# A minibinder against ribosomal protein uS19

The starting design is a 64-residue minibinder that lays two helices against its target, small ribosomal subunit protein uS19.

Target: MTDDFTYRGKTLEELQDMSHDELAELMDARARRKLERGLRENEEKLLEKLEDKDRVQTHLRGMIVLPEMVGKTIEIYNGQGFEEVDIEEDMIGHYFGEFAKTRKQVSHSAPGLGATRSSKHVPLK

Starting design: GLSEEEKREELRRILRRYRRLAREAEEILEERKAKGDPNAEAVYERYARYRLRRFERAIRRVLQ

The two are predicted to dock like this:
């Protein structure tokens, strides 16, 4: 009937009305510890930017996704550039870096070298 | 509470912010369509719902 999201019994609107201290009590251990320590100055500045912009860039891979960020687009640095990430409700509590995997610069590639025929069944012991 | 003039000023600020964000969302949509992003319209529509909900909540807070 409805596509309403909930997080541990709270709607997005309810989560957005909660203080960071209240969120810390609700969220899992990873997010709780981040919020209990308190946000750093550059993390608070990111939140201020998001009030007035729908898309911002950041290097803050260790920031957690907060309910107030849902519906924003965050470009997260991955080592070479910024990866555009559209923040959704089910991302709440995860680190930014989980959505922008680290990339290595590739100077060239050698197509077909050993990868096309037999890599499927490597024993794992 | 807020006086009637304070409520009016806050509502104007909320509306200006909403309009600014709506314009930015349209710019992002057009940029993504130009790049051939097949999800551009779906994300735009979903995010319009988030933006509308946020706008309605801000209005309710002022009027209460």

Helix 1 runs past target residues Asp52 to Arg55 and reaches Glu84 and Asp86. Helix 2 crosses target Val70 to Lys72 and extends to Asp17.

All structures and binding outcomes here are computer predictions, not measurements. Each trial makes one change to the template, the best binder so far.

## Contacts along both helices

Trial 1. Arg57, on helix 2, forms a salt bridge with target Asp17. What happens on changing arginine 57 to tyrosine?

Result: Affinity is expected to fall sharply, and no reliable pose emerges. A neutral ring probably cannot replace the charge pairing.

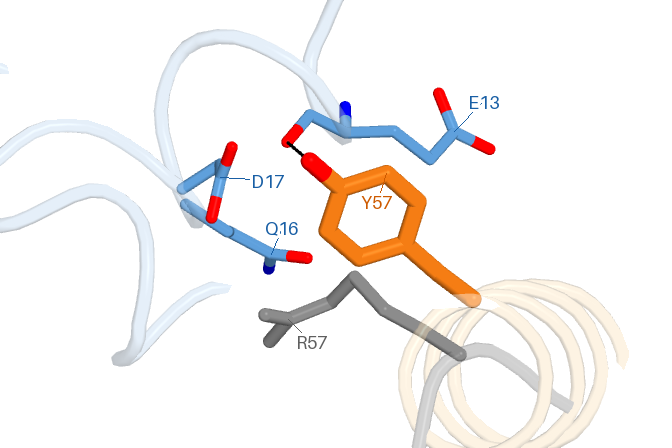
Arginine 57 to tyrosine (old side chain gray, new orange), with target Glu13, Gln16 and Asp17 in blue. Each close-up shows one of several predicted models, with close polar atoms joined by dashes; the text goes by what most predictions agree on, which may be fewer bonds.

Trial 2. Leu21, on helix 1, rests against target Lys53 and Asp54. How does leucine 21 to phenylalanine fare?

Result: The change is expected to reduce affinity, and the binder's placement becomes uncertain. The ring may fit this target loop less well than leucine.

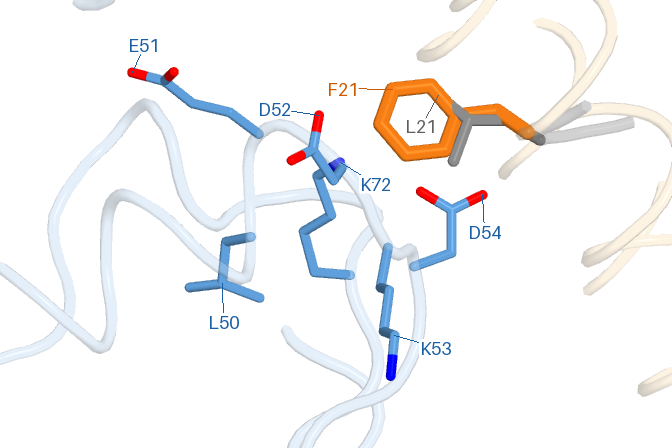
Leucine 21 to phenylalanine, with target Asp52, Lys53 and Asp54.

Trial 3. Arg51, on helix 2, pairs with target Asp54. What does arginine 51 to glutamate do?

Result: A large loss of affinity is predicted, with no dependable pose. The reversed charge likely repels the aspartate.

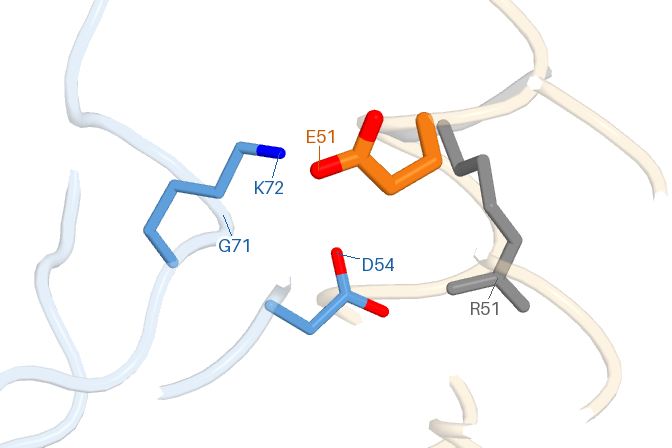
Arginine 51 to glutamate, overlaid on the template's pose, with target Asp54, Gly71 and Lys72.

Trial 4. Arg32, on helix 1, bridges to target Glu84 and Asp86 but lies near the target's like-charged Arg55. What follows from arginine 32 to serine?

Result: This is expected to reduce affinity greatly, leaving the pose unresolved. Serine presumably lacks the charge and reach for those acids.

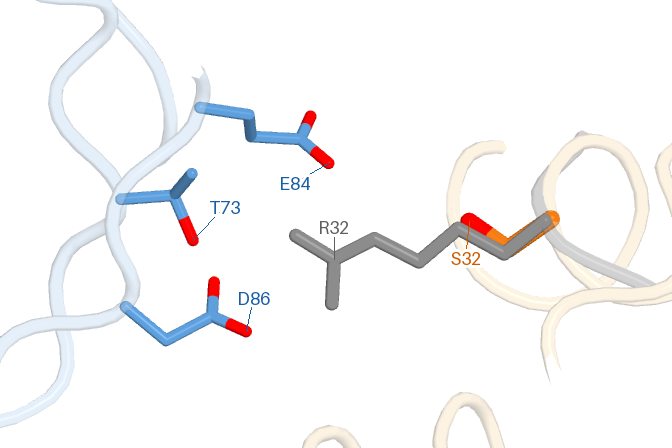
Arginine 32 to serine, overlaid on the template's pose, with target Glu84 and Asp86.

Trial 5. Tyr47, on helix 2, lies against target Gly71, Lys72, Asp86 and Glu88 and hydrogen-bonds to the backbone of Lys72 and Ile87. What about tyrosine 47 to isoleucine?

Result: Expected affinity drops. Isoleucine only grazes target Asp54, Gly71 and Thr73, suggesting that it is too short to fill the site.

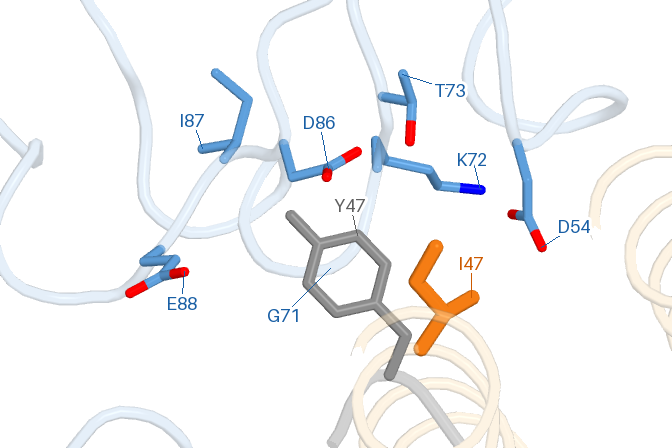
Tyrosine 47 to isoleucine, with target Gly71, Lys72, Thr73 and Asp86.

Trial 6. Binder Arg32 pairs with target Glu84 and Asp86. How does arginine 32 to lysine compare?

Result: Predicted affinity falls steeply, without a credible pose. Charge alone seems insufficient, and spanning these acids may take arginine's broad guanidinium group.

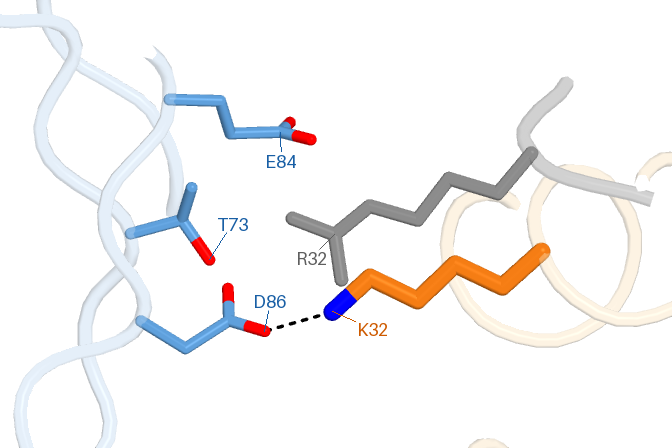
Arginine 32 to lysine, with target Thr73, Glu84 and Asp86.

Trial 7. Ile28, on helix 1, leans on target Arg55. What comes of isoleucine 28 to methionine?

Result: Methionine is expected to reduce affinity sharply, and the complex cannot be modelled reliably. A flexible chain may pack less firmly than branched isoleucine.

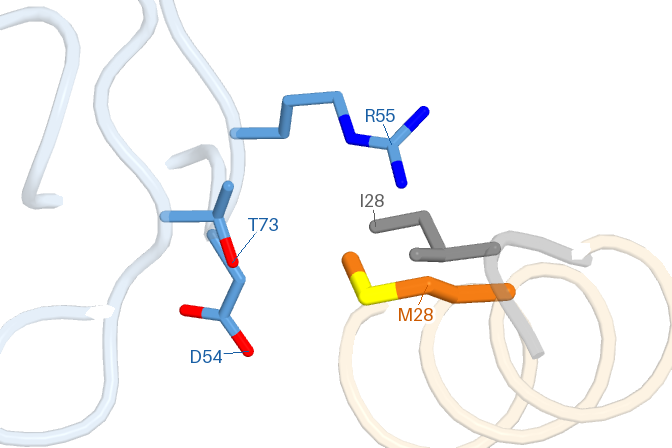
Isoleucine 28 to methionine, with target Asp54, Arg55 and Thr73.

Trial 8. Binder Arg32 reaches the target strand carrying Glu84 and Asp86. What does arginine 32 to asparagine bring?

Result: Much weaker binding is predicted, with no settled pose. Together with serine and lysine, this points to a need for arginine's shape as well as its charge.

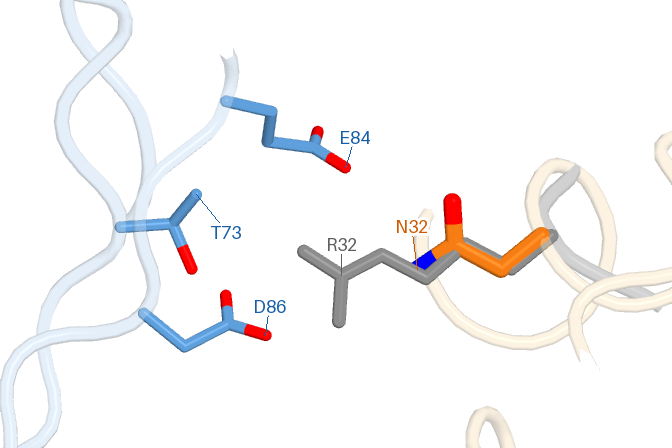
Arginine 32 to asparagine, overlaid on the template's pose, with target Glu84 and Asp86.

## Basic side chains around the site

Trial 9. Arg53, on helix 2, has no lasting contact with the target. What happens with arginine 53 to histidine?

Result: The change is expected to enhance affinity and enters the template. His53 brushes target Glu13 and Gln16. Binder Tyr47 gains contact with target Asp54 and a hydrogen bond to Thr73, while binder Arg46 loses its bridge to target Glu88. The benefit may be indirect.

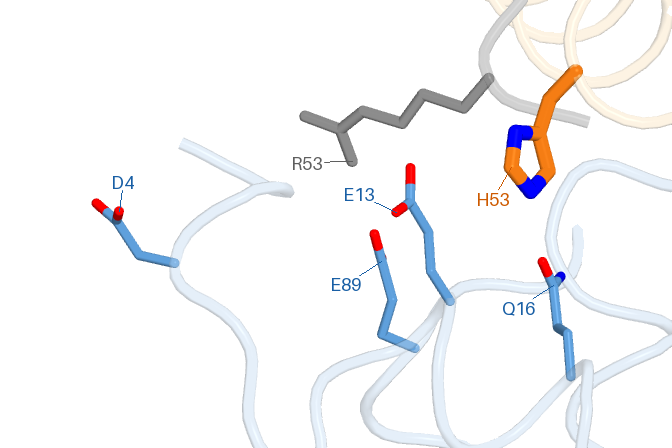
Arginine 53 to histidine, with target Glu13, Gln16 and Glu89.

Trial 10. Arg17, on helix 1, forms a salt bridge with target Asp52. How does arginine 17 to histidine fare?

Result: Expected affinity is far lower. His17 touches target Asp52 and hydrogen-bonds to the backbone of Glu51, but a mostly neutral ring probably cannot make up for the lost bridge.

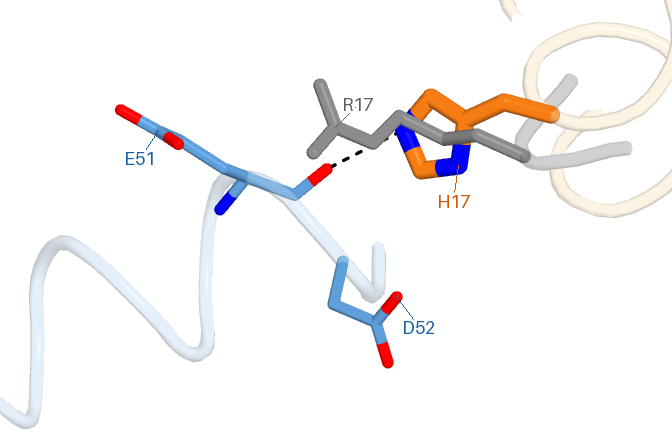
Arginine 17 to histidine, with target Glu51 and Asp52.

Trial 11. Arg54, on helix 2, hydrogen-bonds to the backbone of target Glu68 and Val70, close to like-charged Lys72. What about arginine 54 to tryptophan?

Result: This is expected to reduce affinity greatly, and the pose is uncertain. The rigid ring likely cannot reach backbone oxygens as arginine does.

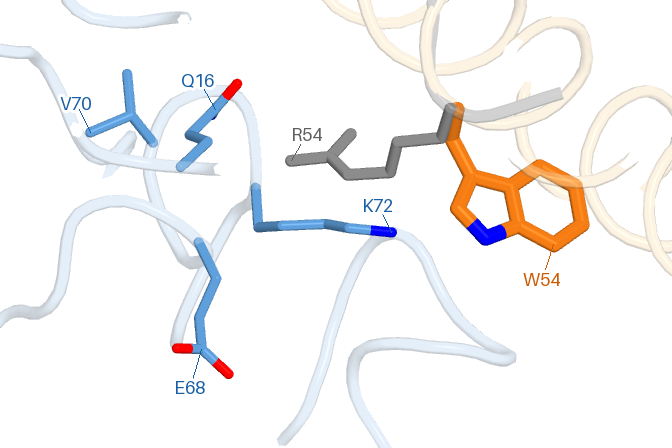
Arginine 54 to tryptophan, overlaid on the template's pose, with target Glu68, Val70 and Lys72.

Trial 12. Lys35, on helix 1, only just reaches target Glu84. What does lysine 35 to arginine do?

Result: Predicted affinity rises, and the template takes on Arg35. It forms a salt bridge with target Glu84, plausibly through its longer reach. Binder His53 also gains a hydrogen bond to target Gln16.

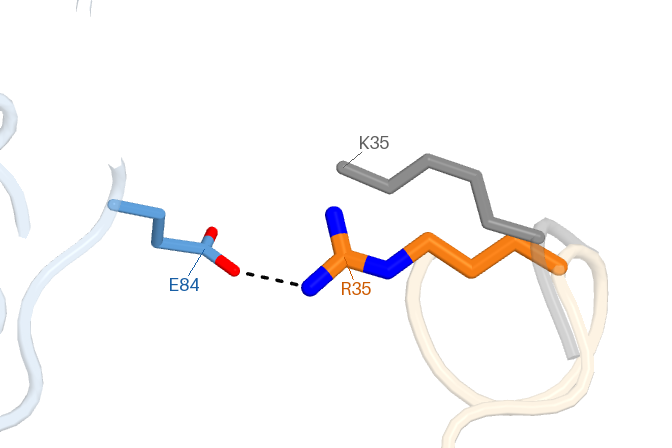
Lysine 35 to arginine, with target Glu84.

Trial 13. With binder Arg35 now paired to target Glu84, what follows from arginine 35 to histidine?

Result: A steep drop in affinity is expected, with no trustworthy pose. Histidine is probably too short and too weakly charged for this pairing.

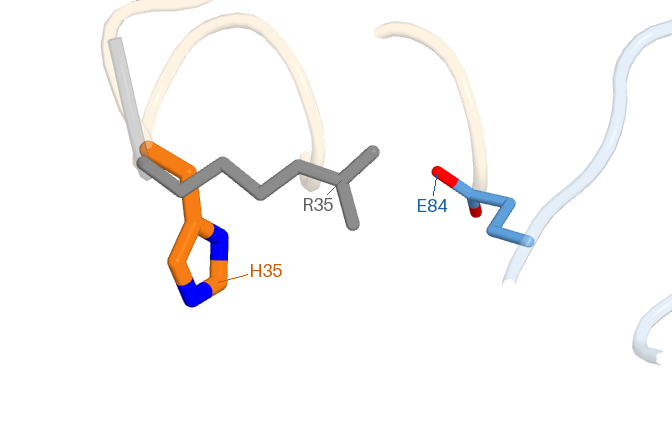
Arginine 35 to histidine, overlaid on the template's pose, with target Glu84.

## The binding face of helix 2

Trial 14. Binder Arg57 bridges to target Asp17, lies against Gln16 and hydrogen-bonds to its backbone. How does arginine 57 to serine compare?

Result: Serine is expected to reduce affinity sharply, although it hydrogen-bonds to target Asp17. As with tyrosine, the missing charge is the likely cause.

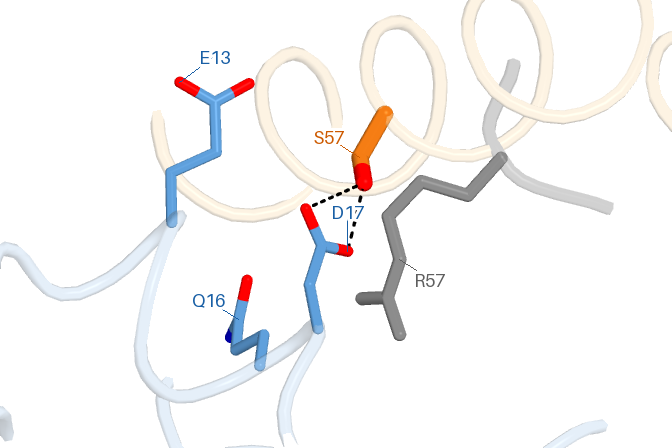
Arginine 57 to serine, with target Glu13, Gln16 and Asp17.

Trial 15. Binder Tyr47 now sits against target Asp54, Gly71, Lys72 and Thr73, hydrogen-bonding to the threonine. What comes of tyrosine 47 to alanine?

Result: Predicted binding weakens. Ala47 merely skims target Gly71, and binder Val43 meets target Asp86. Like isoleucine, alanine seems unable to cover the ring's surface.

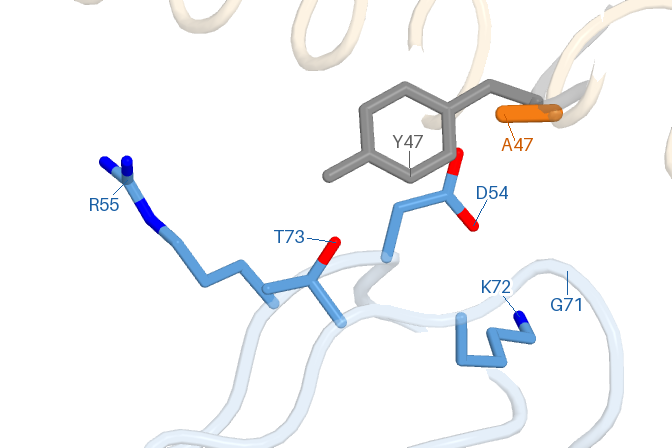
Tyrosine 47 to alanine, with target Asp54, Gly71, Lys72 and Thr73.

## Near target Asp52 and Glu13

Trial 16. Arg20, on helix 1, forms a salt bridge with target Asp52. What happens with arginine 20 to glycine?

Result: Glycine is expected to enhance affinity and is carried forward, though it makes no stable target contact. Binder Arg61 gains a bridge to target Asp17, while binder His53 leaves target Glu13 and Gln16. The contacts do not clearly explain the gain.

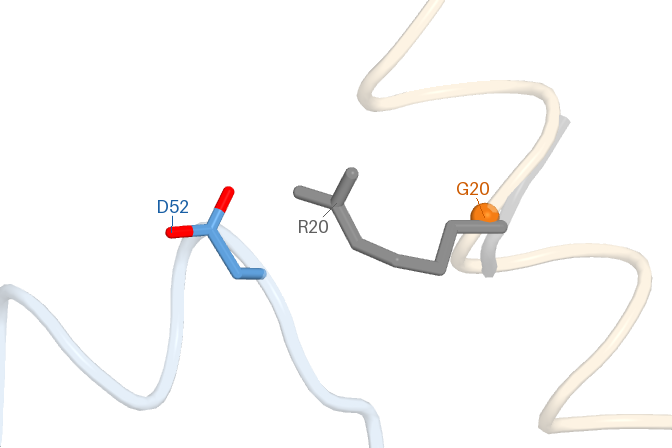
Arginine 20 to glycine, with target Asp52.

Trial 17. Binder His53 now has no steady partner on the target. What does histidine 53 to arginine do?

Result: Expected affinity is essentially unchanged, so the template keeps histidine. Arg53 touches target Glu13, and binder Arg61 loses its bridge to target Asp17. Histidine's earlier advantage may depend on the surrounding sequence.

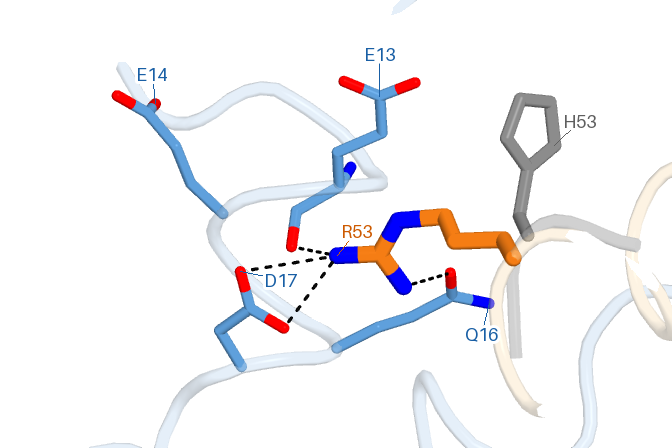
Histidine 53 to arginine, with target Glu13, Gln16 and Asp17.

Trial 18. Binder Leu21 now rests on target Asp52 and Lys53. How does leucine 21 to asparagine fare?

Result: The change is expected to reduce affinity greatly, despite new salt bridges elsewhere. Asn21 touches target Asp54 instead. Taken with phenylalanine, this suggests that the site suits a medium-sized nonpolar side chain.

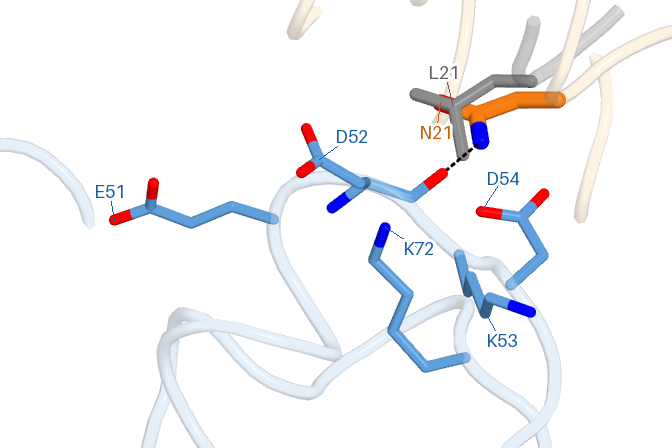
Leucine 21 to asparagine, with target Asp52, Lys53 and Asp54.

## The whole interface

The best design comes from trial 16 and combines arginine 20 to glycine, lysine 35 to arginine and arginine 53 to histidine. Its predicted affinity is far above that of the starting design.

Final design: GLSEEEKREELRRILRRYRGLAREAEEILEERKARGDPNAEAVYERYARYRLHRFERAIRRVLQ

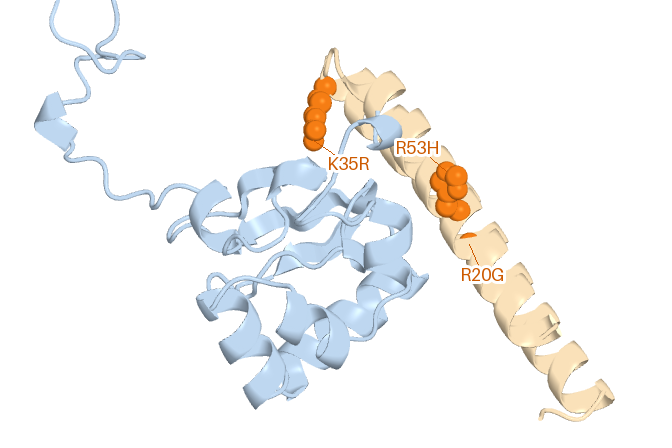
The final complex, with the target pale blue, the binder pale orange and side chains that differ from the start as orange spheres.

The predictions favor arginines facing the target's acids: binder Arg17 at target Glu51 and Asp52, Arg32 at target Glu84 and Asp86, Arg35 at target Glu84, Arg51 at target Asp54, and Arg57 at target Asp17. They also favor binder Arg54 for hydrogen bonding to the target backbone. For packing, the binder does best with branched, nonpolar Leu21 and Ile28 and aromatic Tyr47.

They disfavor shortening, neutralizing or reversing the charge of those arginines, with even lysine falling short at position 32, and they disfavor the replacements tried at the packing positions. Positive charge is not needed everywhere, however: the predictions prefer glycine to a salt-bridging arginine at binder position 20, and in the final design position 53 accepts histidine or arginine about equally.